The target is a phage transcriptional regulator of the RinA family, from Lachnospiraceae.

Target sequence: MEEMLRKTKVLLKSYQMAKFAVMVRTQEVEDELFDSDMKSIENLIDSVLGEDLMLNGKYLENKLVEVRATATLLHRMELCLQWLRKYPGKGAIYYDMLYQFYFSGFNNGHKVVAEMFDMSRTTYYRYFKKAEITYSKLLWTNNLTEGSET

Starting minibinder sequence: SERRRKRRRLLRVVVRYFEHVVANEADLQSPEIKAELAELMAEIREAHRDLLGRPDPVAEQLLAAVEEAVRESNINGVAGYLTHFLEYVRAQ

The predicted pose of the binder on its target:
Amino acid sequence: MEEMLRKTKVLLKSYQMAKFAVMVRTQEVEDELFDSDMKSIENLIDSVLGEDLMLNGKYLENKLVEVRATATLLHRMELCLQWLRKYPGKGAIYYDMLYQFYFSGFNNGHKVVAEMFDMSRTTYYRYFKKAEITYSKLLWTNNLTEGSET
Amino acid sequence: SERRRKRRRLLRVVVRYFEHVVANEADLQSPEIKAELAELMAEIREAHRDLLGRPDPVAEQLLAAVEEAVRESNINGVAGYLTHFLEYVRAQ
């Protein structure tokens, strides 16, 4: 449980850089696929062998597998954030805190986020810690598969 | 197509910018690094103008936020605002 919380915090801290990487890779692949389509006649002629298309296809396939795995993890993180929003009691507050601090991409620090909630820094850190713990339970519980939400 | 080539050029320069920020994280406030990043940001702005063909105040606001994140030595902020910028541009 303590190890899962530690891993959760690493993932949350890495979210913005991972999201940027997935965005870049996704857009690179989209543009390469479209360019391949526009040059398909030339590529077919040049790849009389089919080997150039197979090699390029294998490269694109490997790239898509890596992007898909990372994107799947990011999607689970985002889904768990939405589940946190619906969590009984203080779930909406926990959602807003983690969203503003980790997911929004606006780089709000704890001081800025605490001011959004009219909280003392002590009260804010107490709530924020509970938000991270609650989110970690959602993220790492095997019972929280796509068909078993809480 | 010409539009896709322009998008790819923009994406490449955005990636070069981010890679340069990450590679020089400890020295972001060095005048030499700031000058290099300013050149790359000018390339980003040029590539975006070439792609869009008109001024875009929202895109400029996002890029200005990236520059502010660099002045704060905030790598996650750079990543976040560049992500918003790429999402915004792709949606157009």
């Amino acid at each position: 449980m303590e190890e899962m919380l530690r891993k959760t915090k690493v993932l949350l801290k890495s979210y913005q850089m991972a999201k940027f990487a997935v965005m870049v890779r996704t857009q690179e692949v989209e543009d390469e696929l479209f360019d391949s389509d526009m040059k398909s006649i030339e590529n077919l002629i040049d790849s009389v062998l089919g080997e150039d298309l197979m090699l390029n296809g294998k490269y694109l396939e490997n790239k898509l597998v890596e992007v898909r795995a990372t994107a799947t993890l990011l999607h689970r993180m985002e889904l768990c954030l939405q589940w946190l929003r619906k969590y009984p009691g203080k779930g909406a507050i926990y959602y807003d805190m983690l969203y503003q601090f980790y997911f929004s991409g606006f780089n709000n620090g704890h001081k800025v986020v605490a001011e959004m909630f009219d909280m003392s820094r002590t009260t804010y850190y107490r709530y924020f810690k509970k938000a991270e713990i609650t989110y970690s339970k959602l993220l790492w519980t095997n019972n929280l598969t796509e068909g078993s939400e809480t | 197509s010409e539009r896709r080539r322009k998008r790819r050029r923009l994406l490449r320069v955005v990636v070069r910018y981010f890679e340069h920020v990450v590679a020089n994280e400890a020295d972001l406030q060095s005048p030499e690094i700031k000058a290099e990043l300013a050149e790359l940001m000018a390339e980003i702005r040029e590539a975006h103008r070439d792609l869009l063909g008109r001024p875009d105040p929202v895109a400029e606001q996002l890029l200005a936020a990236v520059e502010e994140a660099v002045r704060e030595s905030n790598i996650n902020g750079v990543a976040g605002y560049l992500t918003h910028f790429l999402e915004y541009v792709r949606a157009q």

All structures and binding effects here are predictions, not measurements, and may be mistaken.

Q: What does N74R, in the loop before the binder's helix 4, do to the starting design?

A: It is predicted to boost binding. The asparagine already touches and hydrogen-bonds to target N107. Arginine stays against that residue but bonds to its backbone, and binder H84 gains a hydrogen bond to the backbone of target G105. The longer side chain may let the binder settle better against this target loop. This candidate becomes the parent, on which further mutations are made.

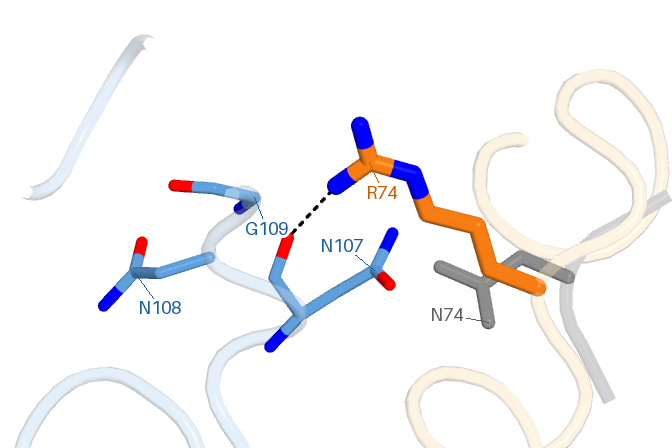
N74R beside target N107, N108 and G109, with the old side chain in gray, the new one in orange and target residues in blue. Here and below, any dashes link polar atoms that lie close in one sampled model; the discussion ignores those that don't recur across predictions.

Q: How does V14I, in helix 1, compare with the parent?

A: It ranks lower and is dropped. Both side chains rest against target F20. Elsewhere, binder H84 gains contact with target G105, but binder R7 loses its salt bridge to target D31, and binder L11 and R90 lose packing against target E28 and Q27, respectively. The extra methyl group may nudge the helix out of a snug fit.

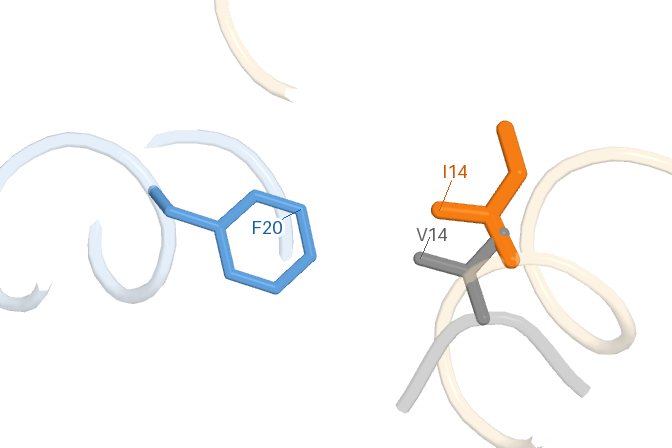
V14I next to target F20.

Q: What follows from N76Y, near the start of helix 4?

A: A large predicted loss, so N76 stays. The asparagine hydrogen-bonds to the backbone of target K13 and lies against Q16, whereas tyrosine trades both for contact with target M17. Binder A79 also parts from target Q16, and binder H84 loses its bond to target G105. A bulky ring apparently cannot replace an amide aimed at the target backbone.

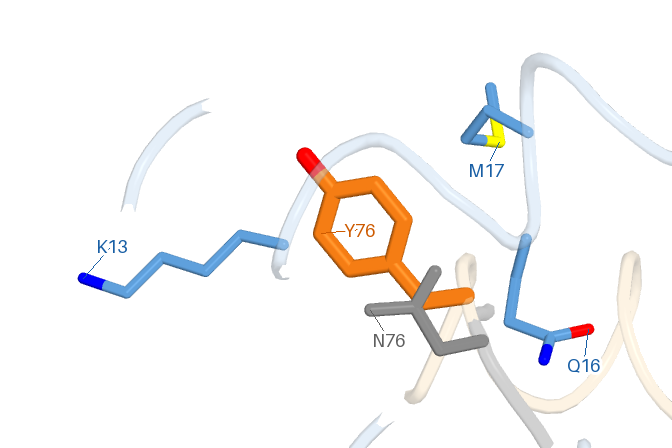
N76Y with target K13, Q16 and M17.

Q: How does a candidate with two helix 1 mutations, R7M/V22I, fare?

A: It is predicted to bind more weakly, and neither mutation is kept. Uncharged methionine gives up the salt bridge to target D31 and finds no lasting partner. Binder R90 also loses its bridge to that aspartate. Position 22 only grazes target M17 as either valine or isoleucine, so the lost charge is the likelier cause, although the pair cannot establish that.

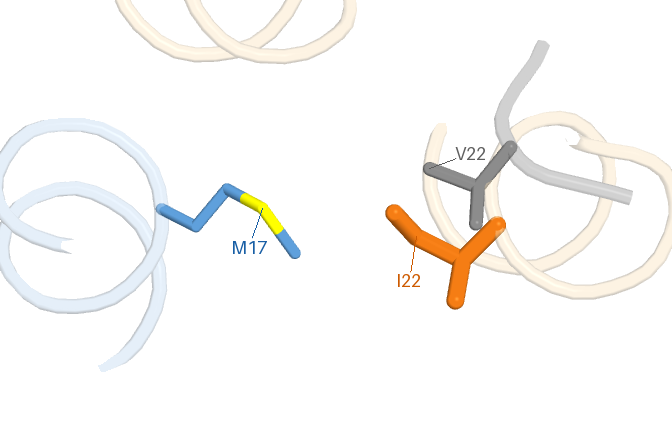
V22I near target M17.

Q: What is the effect of R8K/I75V, in helices 1 and 4?

A: The pair is predicted to be harmless, but offers no gain and is not carried forward. Lysine preserves arginine's salt bridge to target D35 and its contact with D31, while valine reaches target M17 as isoleucine does. Keeping the charge at one site and the hydrophobic character at the other seems sufficient.

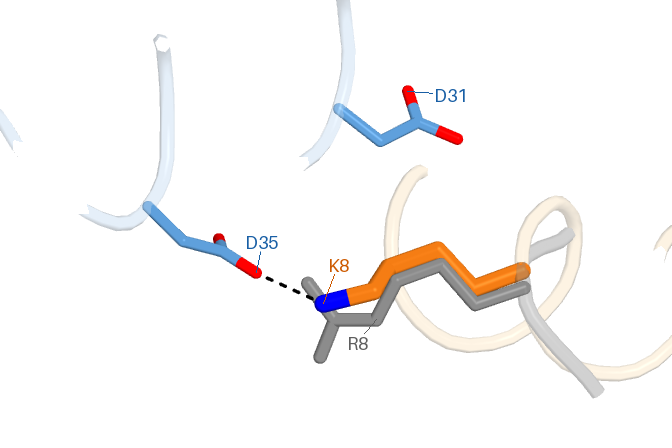
R8K with target D31 and D35.

Q: Where does F18V/G77R, also in helices 1 and 4, rank?

A: Lower than the parent, which stays. Valine still meets target M17 and F20, though it has less surface to offer than phenylalanine. Where glycine only brushes target N107, arginine lies against target F106 and bonds to its backbone. However, binder E72 loses its bond to target N107, binder R74 its packing there, and binder H84 its bond to target G105. A poorly filled hydrophobic site, crowding at the loop, or both could be responsible.

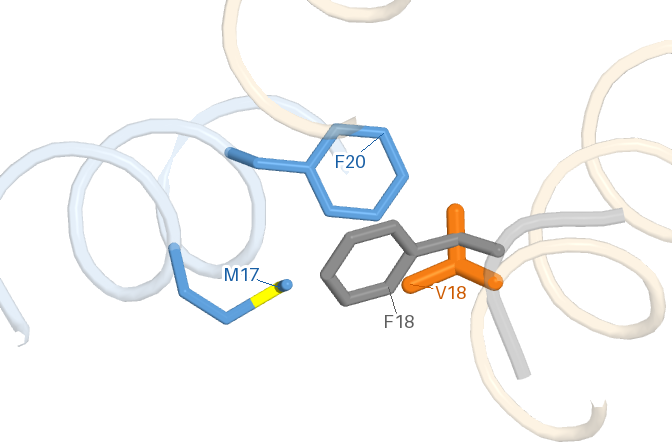
F18V beside target M17 and F20.

Q: What happens with R90Y, near the end of helix 4?

A: Predicted binding is about the same, and the parent keeps R90. Tyrosine stays against target Q27 but lacks arginine's hydrogen bonds to it and its salt bridge to target D31. Binder R7 also loses its bridge to that aspartate, while binder R4 and R8 each gain one. The arginines around this acidic patch may be able to cover for one another.

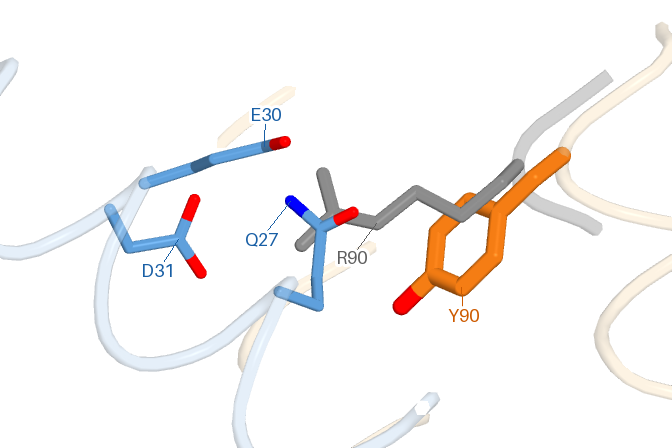
R90Y with target Q27, E30 and D31.

Q: How does R7T/F18W, in helix 1, affect binding?

A: It is predicted to diminish binding sharply and is discarded. Threonine, short and neutral, loses the salt bridge to target D31. Tryptophan retains contact with target M17 and F20, but binder L11, N76 and H84 lose their links to target E28, Q16 and G105, respectively. The larger ring may wedge the surfaces apart, though its effect cannot be separated from the loss of R7.

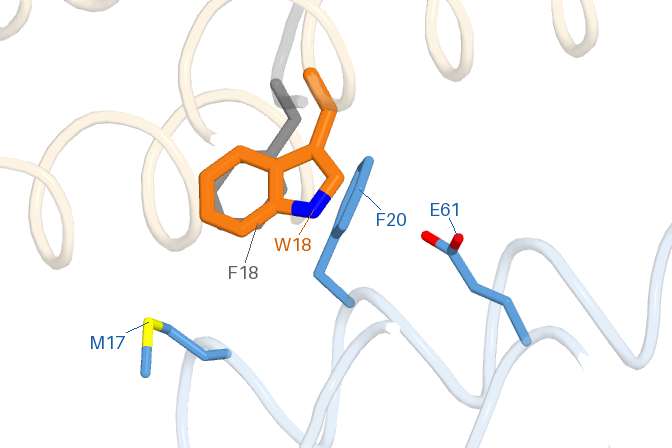
F18W with target M17, F20 and E61.

Q: What comes of R74G/R90F, in the loop and helix 4?

A: The pair is predicted to be harmful, leaving the parent in place. Glycine hardly reaches target N107, and the bond from binder H84 to target G105 disappears. Phenylalanine keeps contact with target Q27 without arginine's polar interactions, and binder R4 picks up a salt bridge to target D31. Since the similar R90Y is tolerated, suspicion falls mainly on R74G, which removes a side chain and may loosen the loop.

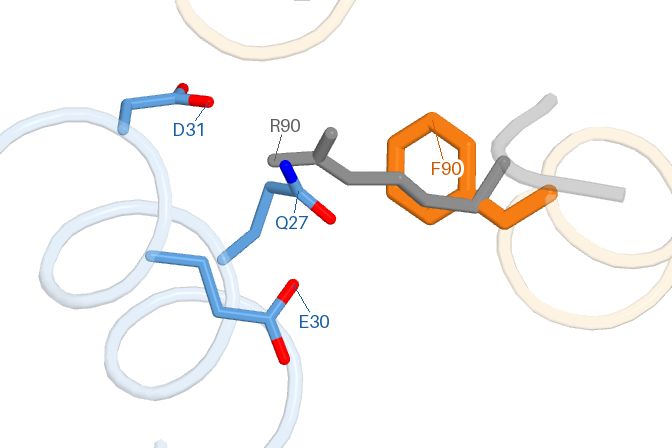
R90F near target Q27, E30 and D31.

Q: What does N76Q do in helix 4?

A: It ranks level with the parent and is not adopted. Like asparagine, glutamine bonds to the backbone of target K13 and touches Q16. Set beside the tyrosine result, this suggests that the amide matters more than the exact length of the side chain.

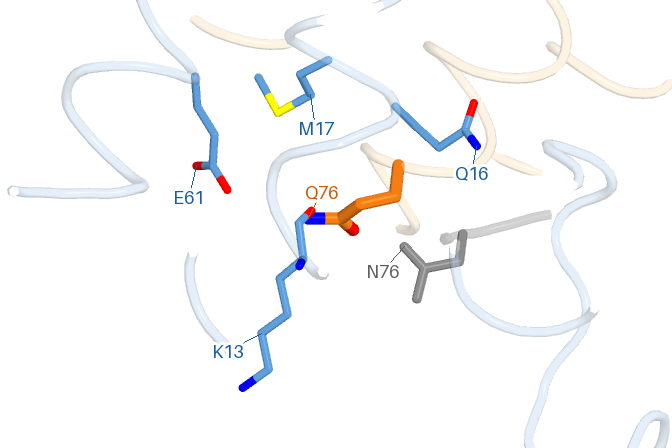
N76Q among target K13, Q16, M17 and E61.

Q: How does the parent respond to E72D, in helix 3?

A: There is no clear predicted change, and E72 remains. The shorter aspartate loses glutamate's hydrogen bond to target N107 and makes no consistent contact in its place. That bond probably contributes little, perhaps because water can satisfy the same groups.

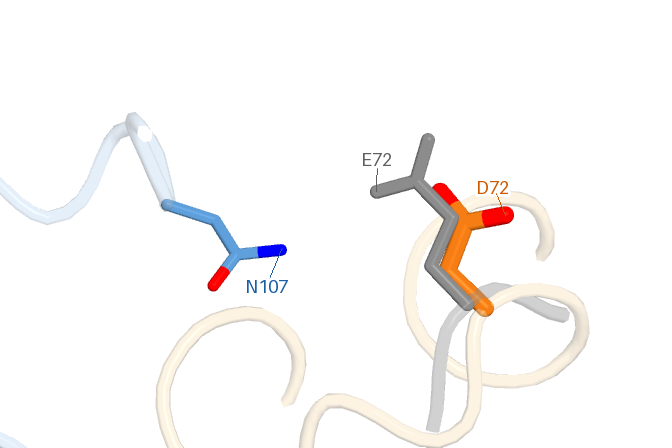
E72D near target N107.

Q: What is the outcome of R4K/L11Y, both in helix 1?

A: A predicted loss, so the candidate is set aside. Leucine nestles among target V24, Q27 and E28, of which tyrosine keeps only Q27. Lysine loses arginine's contact with target F34. Binder R8 gains a salt bridge to target D31, while binder R90 loses its own. Tyrosine may be too large for leucine's niche, but either mutation could contribute.

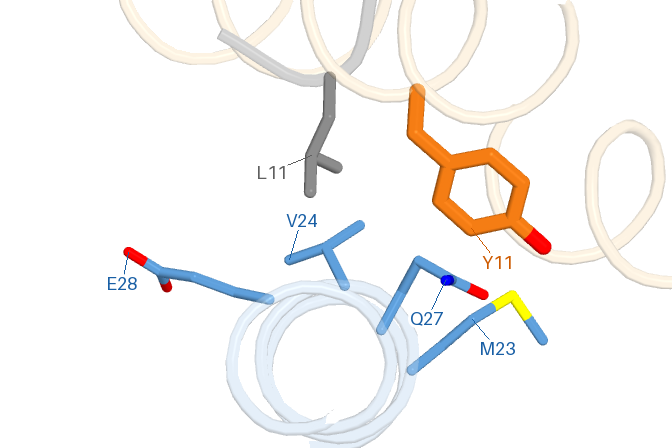
L11Y with target M23, V24, Q27 and E28.

Q: Where does R4K/F18L, in the same helix, rank?

A: It ranks higher and becomes the parent. Leucine keeps phenylalanine's contacts with target M17 and F20 and adds I41. Position 4 leaves target F34 to lie against D31 and form a salt bridge with E32. Binder R7 also gains packing against target D31, and binder R8 and R12 against target L33.

Leucine may fit the hydrophobic patch better than a flat ring or a short valine, letting helix 1 sit closer. Still, neither mutation is tested alone, and the same lysine has no stable contact when paired with L11Y, so the predicted gain belongs to the pair.

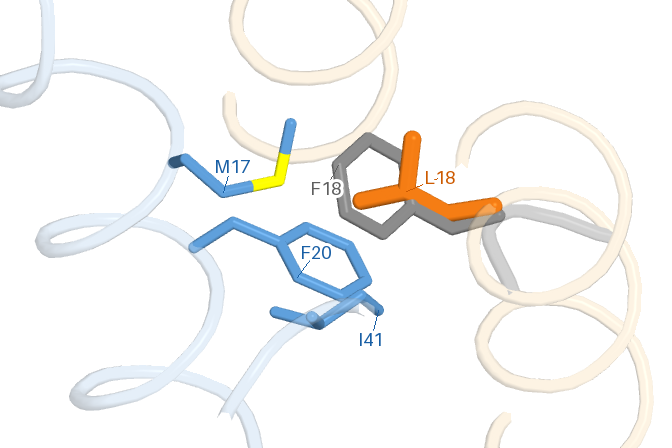
F18L with target M17, F20 and I41, the old binder overlaid on the new pose.

Q: How does R74N/L86M, in the loop and helix 4, compare with this parent?

A: It is predicted to bind more weakly and is not kept. The restored asparagine touches target N107, as arginine does, and adds a bond to the backbone of target F106. Methionine, like leucine, meets target M23. Yet the binder shifts as a whole: its K4 loses the salt bridge to target E32, and its R7 and R8 lose packing against target D31 and L33. This agrees with the earlier preference for R74, though L86M may share the blame.

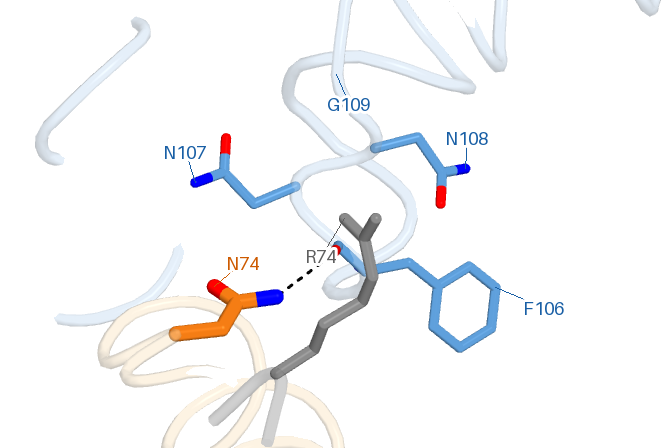
R74N beside target F106, N107, N108 and G109.

Q: What does A69S, in helix 3, do?

A: It is predicted to diminish binding, so A69 stays. Either residue only skims target N107, and the local contacts do not explain the result. Farther away, binder Y81 loses its hydrogen bond to the backbone of target F106, and binder H84 loses its packing on that residue. Serine favors helices less than alanine does, so an indirect effect on the binder's shape is possible.

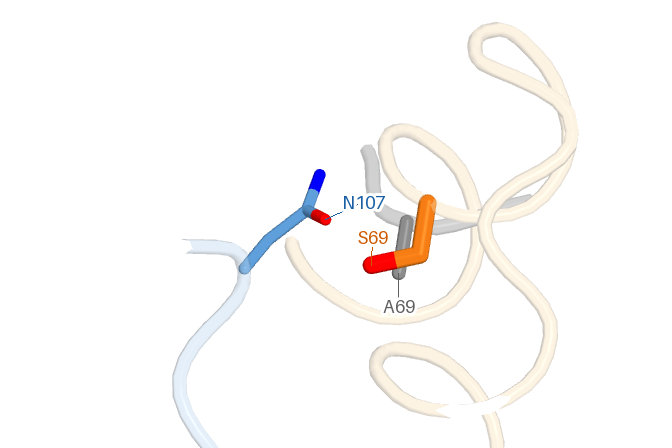
A69S near target N107.

The best design overall carries R4K/F18L/N74R. It is predicted to bind far more tightly than the starting design, and its interface is modelled with confidence.

Final sequence: SERKRKRRRLLRVVVRYLEHVVANEADLQSPEIKAELAELMAEIREAHRDLLGRPDPVAEQLLAAVEEAVRESRINGVAGYLTHFLEYVRAQ

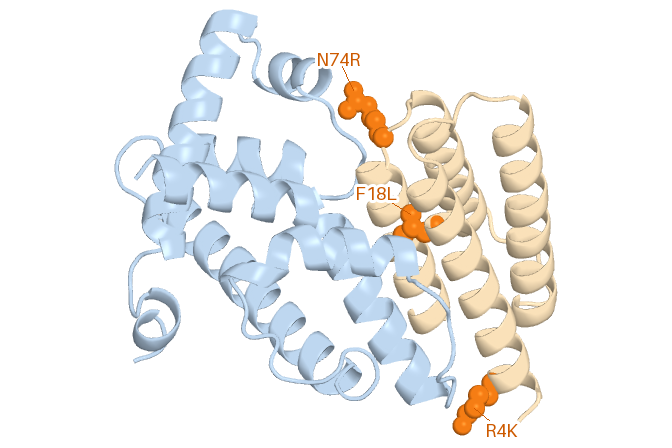
The final complex, with the target in pale blue, the binder in pale orange and the side chains of R4K/F18L/N74R as orange spheres.

The predictions favor a binder that lays two helices over the target's hydrophobic M17, F20, M23, V24 and I41. Binder L11, V14, V15 and L18 cover this surface from helix 1, and I75, A79, L82 and L86 from helix 4. Moderately sized aliphatic side chains appear to suit it. Candidates with more bulk at binder positions 11, 14 or 18 rank lower, as does the one with valine at 18, although only V14I is tested alone.

Around that core, the predictions favor an amide at binder position 76 for the backbone of target K13, and arginine at 74 against target N107, with binder Y81 and H84 holding the target's S104 to F106 stretch. Positive side chains at binder positions 4, 7, 8 and 90 complement the target's acidic E30, D31 and E32, though position 90 tolerates tyrosine. The changes to avoid are a large ring at binder position 76, extra bulk in the core, serine at 69 and, on the less certain evidence of paired mutations, removing the arginine at 7 or placing one at 77.